Researcher: The target is a SET domain-containing protein-lysine N-methyltransferase from Bacteroidota.

Target sequence: MLHVPGLYIAPVREKGRGVFCGHDLQPGDTIELCPLLFIPGHQLPTIHQTVFHDYYFLWPGPQGAACIALGYGSLYNHDRDPNAEVIMDTEAGMLEIRCLQTISAGNEILIDYTGGGAPEAPIWFQEV

Starting nanobody, numbered sequentially: QVQLVESGGGLVQAGGSLRLSCAASRRDDVIYEAAWFRQAPGKEREFVAKILVTRSITTYGDSVKGRFTISRDKGKNTVYLQMDSLKPEDTAVYYCAAYIVVEEDDDYYWYDYWGQGTQVTVSS

Here is the predicted structure of the unmutated complex.
């Protein structure tokens, strides 16, 4: 597993946790390259009865219908104006968190979960 | 065959409230993301709200922010649109759309589906 030094979990206002880094991050940095725990589609109804319902990503590759990203991968919080992006390498079966904007040390790393990530996702997923 | 089942439309006075529901017809179908759109006569279809069900992340159209709330019921595989402070301008046919996982022959597939629409009429 590869990630930048200094990633950590800390409380976020309004009861929760977020992912942070103790060092500045620059656009284009690979923040984390996450191994994945793949979920077969037939297990998704069961997953939706558990807390894992809030942590999986849709997966467009052949390894499974969905996945949990290990390391910090499934723990990054959402923002509509994210400072990092999720990149799915469906050939390697890996998920990268890549820096989009300068993130000063101690500022939360945020991604945009909307749009589903699937290549065949309908255009309406992209609405504001 | 998967269907989205809409309910809750009707006639209401201005200032009133309605709650629309959208549910996948089969129990094992999983809604991943869902949206409401509306279309008034003579107008283009307008985005109203969407929810990423797995993380309850919501987005609203500008004309409904603060008045409408999209939500989900994990146990019922159902998405709701609570519409408060209704105005005559909210009169439209409301459509549910959803991105759903469906089981077919030992495999699972992702499809988008649209409901048939439900009329909401807000009188002065």
């Amino acid at each position: 597993m590869l990630h930048v030094p200094g990633l950590y979990i800390a409380p976020v206002r309004e009861k929760g946790r977020g992912v942070f880094c103790g060092h500045d991050l620059q656009p284009g940095d690979t923040i984390e390259l996450c191994p994945l725990l793949f979920i077969p589609g037939h297990q998704l109804p069961t997953i939706h009865q558990t807390v894992f319902h809030d942590y999986y990503f849709l997966w467009p590759g052949p390894q499974g219908a969905a996945c949990i990203a290990l390391g910090y991968g499934s723990l990054y919080n959402h923002d509509r104006d994210p400072n990092a992006e999720v990149i799915m390498d469906t050939e390697a079966g890996m998920l990268e968190i890549r820096c989009l904007q300068t993130i000063s040390a101690g500022n939360e790393i945020l991604i945009d979960y909307t749009g589903g990530g699937a290549p065949e996702a309908p255009i309406w997923f992209q609405e504001v | 065959q998967v269907q989205l089942v809409e309910s809750g439309g009707g006639l209401v006075q201005a200032g009133g409230s309605l709650r629309l529901s959208c549910a996948a017809s089969r129990r094992d179908d999983v809604i991943y993301e869902a949206a409401w759109f509306r279309q008034a006569p003579g107008k283009e279809r307008e985005f109203v709200a969407k929810i990423l069900v797995t993380r309850s992340i919501t987005t609203y159209g500008d004309s409904v922010k603060g008045r409408f709330t999209i939500s989900r019921d994990k146990g019922k595989n159902t998405v709701y649109l609570q519409m408060d402070s209704l105005k005559p301008e909210d009169t439209a046919v409301y459509y549910c759309a959803a991105y759903i996982v469906v089981e077919e022959d030992d495999d699972y597939y992702w499809y988008d589906y649209w409901g048939q629409g439900t009329q909401v009429t807000v009188s002065s």

Modeller: No binder here has been made or tested; all structures and binding effects are predictions.

Researcher: Trial 1 makes V30P, Y32A, R55P and T59L in the binder. V30 touches target L44, P45 and H48; Y32 meets target Y56 and L58; R55 hydrogen-bonds to the target's 54–56 backbone, and T59 to its R80. Better, worse or tie?

Modeller: Far worse, as predicted, with no reliable placement. Losing an aromatic ring and hydrogen-bonding side chains together may be too much.

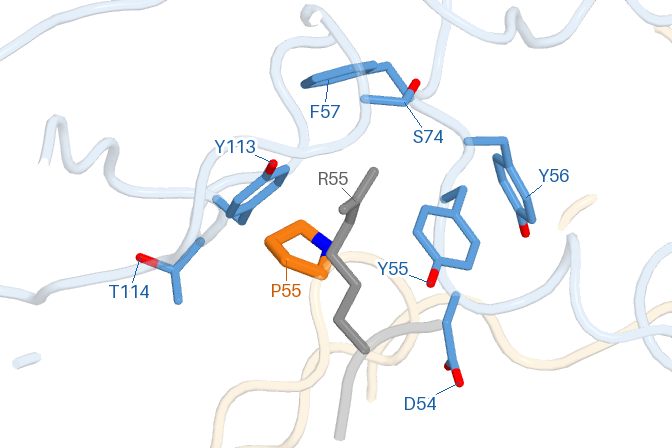
R55P, overlaid on the earlier pose near target D54, Y55 and Y56, with the old side chain gray, the new orange and target residues blue. Dashes in these pictures mark polar contacts in a single prediction; the text goes by what most predictions agree on, which may be fewer bonds.

Researcher: Trial 2 is A35S, A98R, Y99T and W110R. A35 and Y99 contact target W124, which A98 grazes; Y99 and W110 share target L58. Does this reduce binding?

Modeller: Yes, predicted binding falls. The binder shifts and none of the new residues holds a contact. Polar side chains probably suit this hydrophobic surface poorly.

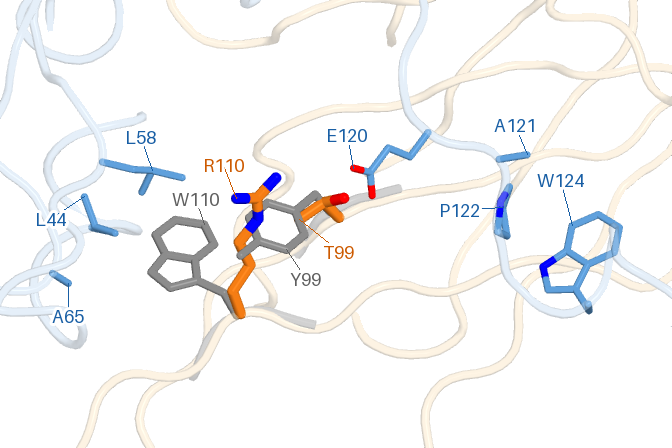
W110R and Y99T near target L44, L58 and W124.

Researcher: Trial 3 is T54Y, Y99M and Y108V. T54 touches target Y56, Y99 target L58, W124 and F125, and Y108 target G41 and H42. Would you expect help?

Modeller: No, it should greatly hinder engagement, and no dependable pose emerges. Crowding at binder position 54 or the lost rings could be responsible.

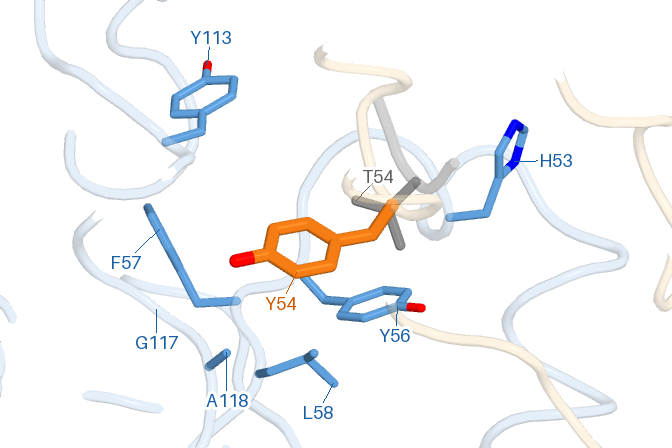
T54Y near target H53 and Y56.

Researcher: Trial 4 combines Y32T, A98R, Y99F and D112E. Both tyrosines touch target L58, A98 brushes target W124, and D112 has no stable partner. Your verdict?

Modeller: Far worse in the prediction, and the pose is uncertain. Y99F is conservative, but its companions prevent judging it alone.

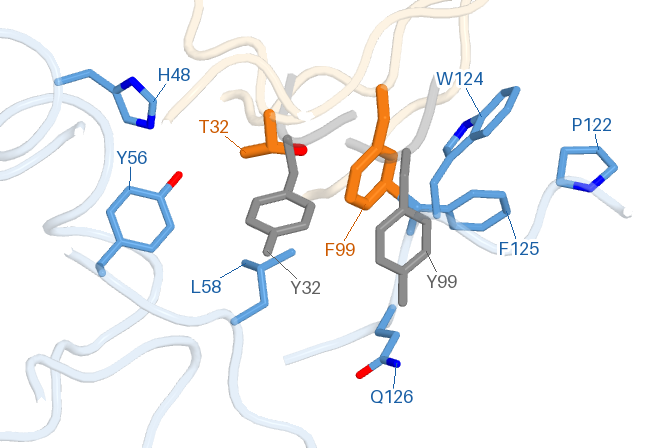
Y99F and Y32T near target Y56, L58 and W124.

Researcher: Trial 5 is A97D, Y108E and D112E. A97 rests against target W124, Y108 against target G41 and H42, and D112 is free. Does binding drop?

Modeller: Yes, in the model. The pose moves and none of these acids engages the target. Burying a charge beside tryptophan would likely be costly.

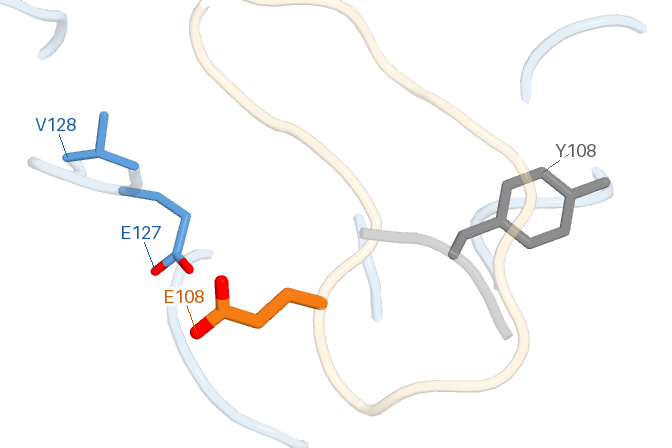
Y108E near target E127 and V128, with the old binder overlaid on the new pose.

Researcher: Trial 6 is D29V, V30A, T54P and V101L. D29 has no regular contact, V30 and V101 touch target L44, and T54 touches target Y56. Should this help?

Modeller: Yes, it should, and this becomes the working design. A30 and P54 keep their predecessors' contacts, V29 grazes target P45, and L101 also reaches target G41. Binder R55 rearranges its hydrogen bonds, adding the target's S74 backbone. Leucine's reach and proline's rigidity may contribute.

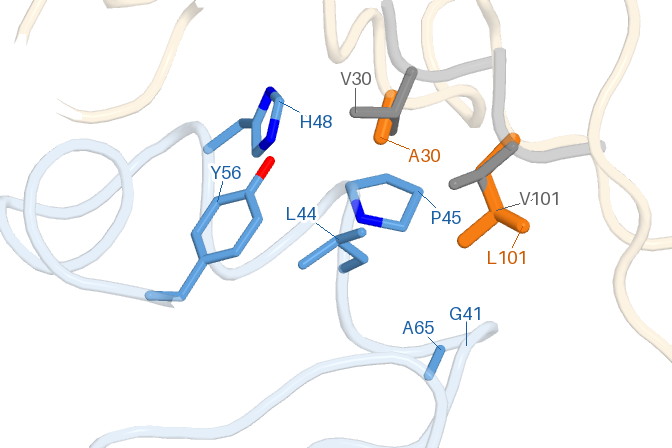
V30A and V101L near target G41, L44, P45 and H48.

Researcher: Trial 7 adds V53T, S56D, D107E and D112L. V53 skims target H53 and its surroundings, S56 skims target D54, D107 is free, and D112 now meets target W124. How does it rate?

Modeller: Better, by prediction, so all four carry forward. T53 hydrogen-bonds to target H53, L112 lies against target F125, and E107 stays free. Binder R72 and K74 gain salt bridges to target D54. These gains may outweigh placing D56 near that same acid.

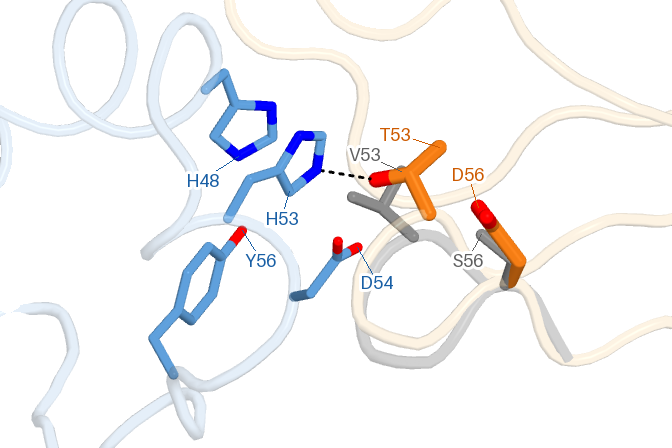
V53T and S56D near target H53 and D54.

Researcher: Trial 8 adds D28N, I100M and Y111K. D28 brushes target P45; the others lack lasting contacts. Does this weaken binding?

Modeller: No, predicted binding increases, making this the working design. N28 settles against target P45, while M100 and K111 remain unengaged. Binder F47 gains target P119 and E120, though K74 loses its salt bridge. The contacts offer no clear cause.

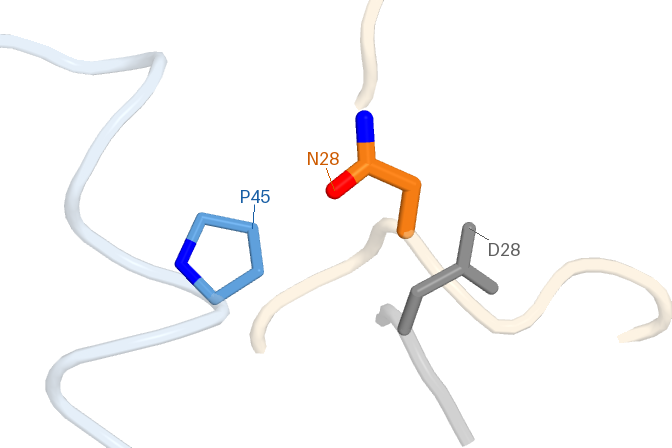
D28N beside target P45.

Researcher: Trial 9 is T53D, A98P, Y99N and L112I. T53 bonds to target H53; Y99, L112 and, faintly, A98 touch target F125. Would you expect a benefit?

Modeller: No, engagement should suffer badly, with no trustworthy pose. Asparagine offers little hydrophobic cover, and proline may distort the base of CDR3.

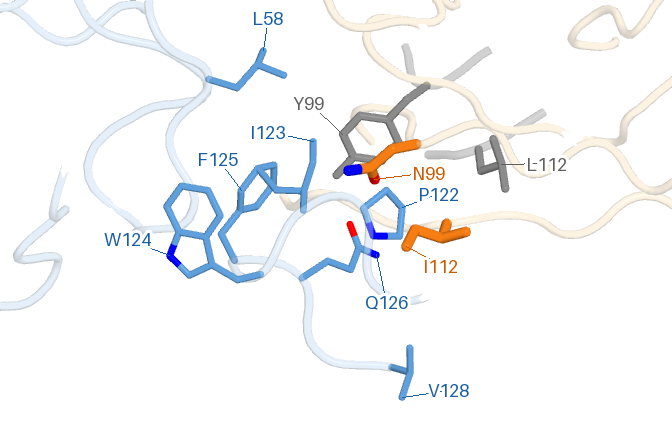
Y99N and L112I near target L58, W124 and F125.

Researcher: Trial 10 is I31Q, E33F, R55L and Y99W. I31 grazes target H48 and H53, E33 and Y99 touch target F125, and R55 hydrogen-bonds to target D54, S74 and Y113. Which way does it go?

Modeller: Far worse, as computed, and the binder cannot be placed reliably. Leucine lacks arginine's hydrogen-bonding tip, and the added rings may crowd target F125.

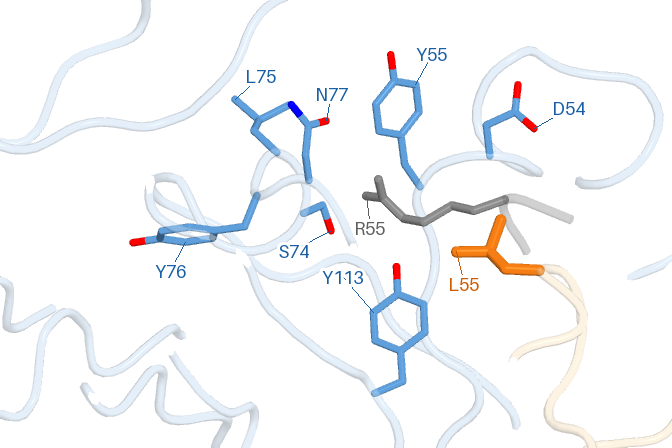
R55L near target D54, S74 and Y113.

Researcher: Trial 11 is Y32F, L52D and Y108N. Y32 contacts target Y56, L58 and W124, L52 target Y113, and Y108 target G41 and H42. Is binding reduced?

Modeller: Yes, sharply, in the prediction. The pose shifts: F32 retains only target L58, D52 moves to target T114, and N108 disengages. Aspartate is probably a poor substitute for leucine against an aromatic ring.

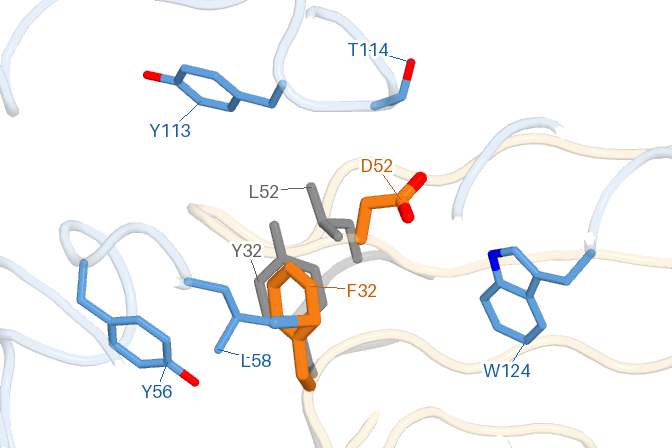
Y32F and L52D near target Y56, L58 and Y113.

Researcher: Trial 12 is I31T, Y99I and W110Y. I31 skims target H48 and H53. Y99 and W110 share target L58; W110 also touches target L44 and bonds to the target's A65 backbone. Should engagement improve?

Modeller: No, it should be much poorer. T31 still skims target H48, but I99 loses target L58 and Y110 keeps only that residue. The smaller side chains seem unable to span this patch.

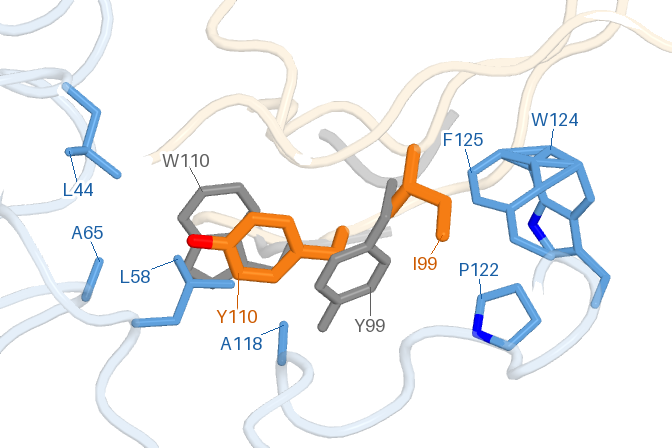
W110Y and Y99I near target L44, L58 and A65.

Researcher: Trial 13 is L52H, T53E, L101H and Y108L. L52 touches target Y113, T53 bonds to target H53, and L101 and Y108 share target G41. Better, worse or tie?

Modeller: Far worse, by prediction, although E53 keeps the bond and H101 adds one to the target's G41 backbone. H52 and L108 leave the original partners, and E53 approaches target D54, where repulsion may add to the cost.

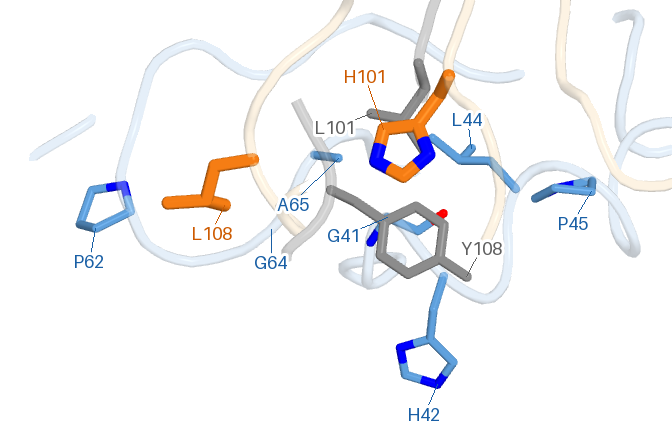
L101H and Y108L near target G41, H42, L44 and P62.

Researcher: Trial 14 is K50R, R55W, Y99A and L101A. K50 bonds to the target's P119 backbone, R55 to target D54, S74 and Y113; Y99 and L101 cover target L58 and L44 respectively. Does binding fall?

Modeller: Yes, modelled binding falls steeply. R50 loses its bond, W55 bonds only to target D54, A99 retains just target W124, and A101 detaches. The alanines likely leave hydrophobic surface uncovered.

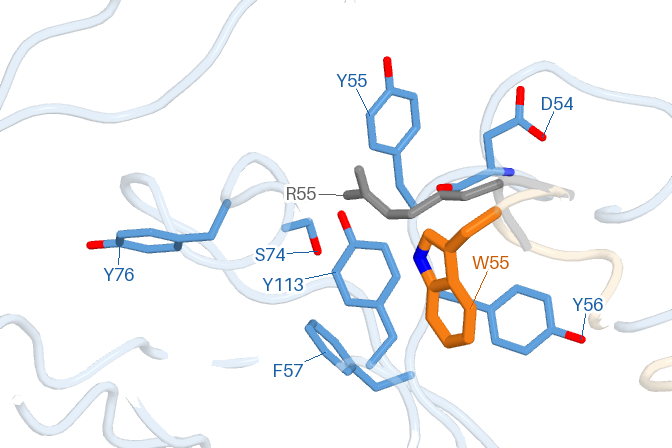
R55W near target D54, S74 and Y113.

Researcher: Trial 15 is Y32R, E33R, K50V and Y108D. Y32 touches target Y56, L58 and W124, E33 target F125, K50 target P119 and P122, and Y108 target G41 and H42. Would this help?

Modeller: No, it should hinder engagement severely, leaving no credible pose. Exchanging contacting rings for charges is a plausible cause.

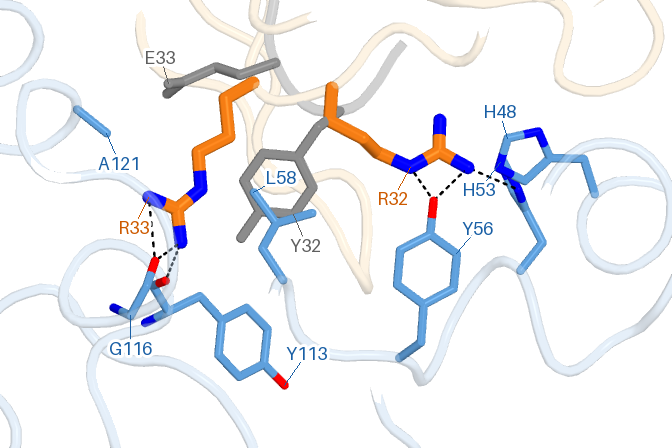
Y32R and E33R near target H48, Y56 and L58.

Researcher: Trial 16 is I31T, L101F and L112I. I31 brushes target H48 and H53, L101 meets target G41 and L44, and L112 target F125. Your call?

Modeller: Worse, as predicted. F101 adds target A65 and T31 still grazes target H48, but I112 trades target F125 for P122, and binder T53 loses its hydrogen bond. The changed shapes may unsettle neighbouring contacts.

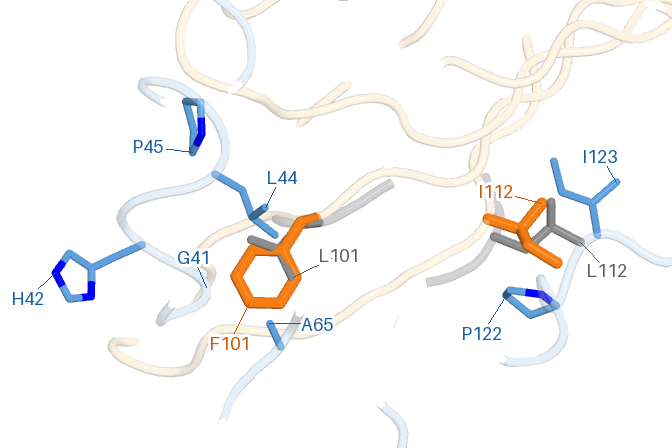
L101F and L112I near target G41, L44, A65 and P122.

Researcher: Which design is best overall?

Modeller: The working design from trial 8, which includes the replacements from trials 6 and 7. It is predicted to bind far better than the start, with a confidently modelled interface.

Its sequence: QVQLVESGGGLVQAGGSLRLSCAASRRNVAIYEAAWFRQAPGKEREFVAKILTPRDITTYGDSVKGRFTISRDKGKNTVYLQMDSLKPEDTAVYYCAAYMLVEEDDEYYWKLYWGQGTQVTVSS

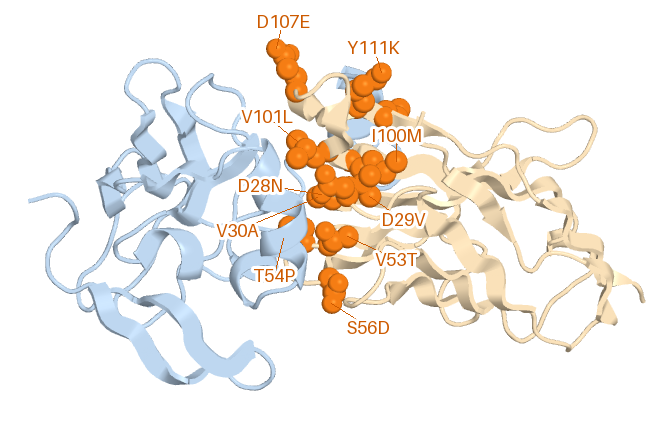
The final complex, target pale blue and binder pale orange, with side chains that differ from the start as orange spheres.

Researcher: What does this target want from a binder?

Modeller: The predictions favor broad hydrophobic cover of target L44, L58, W124 and F125, from binder Y32, Y99 and W110 with leucines at 101 and 112. They also favor binder Y108 beside target G41 and H42, and L52 against target Y113. The preferred polar anchors are binder R55, reaching target Y113 and the D54 and S74 backbone, and a neutral T53 bonding to target H53. Compact side chains suit binder positions 30 and 54.

Avoid shrinking the aromatics, putting charges in their place or replacing R55. Even conservative swaps at binder positions 32 and 99 appear only in poorer designs. Because replacements always come in groups, each single-position preference remains an inference.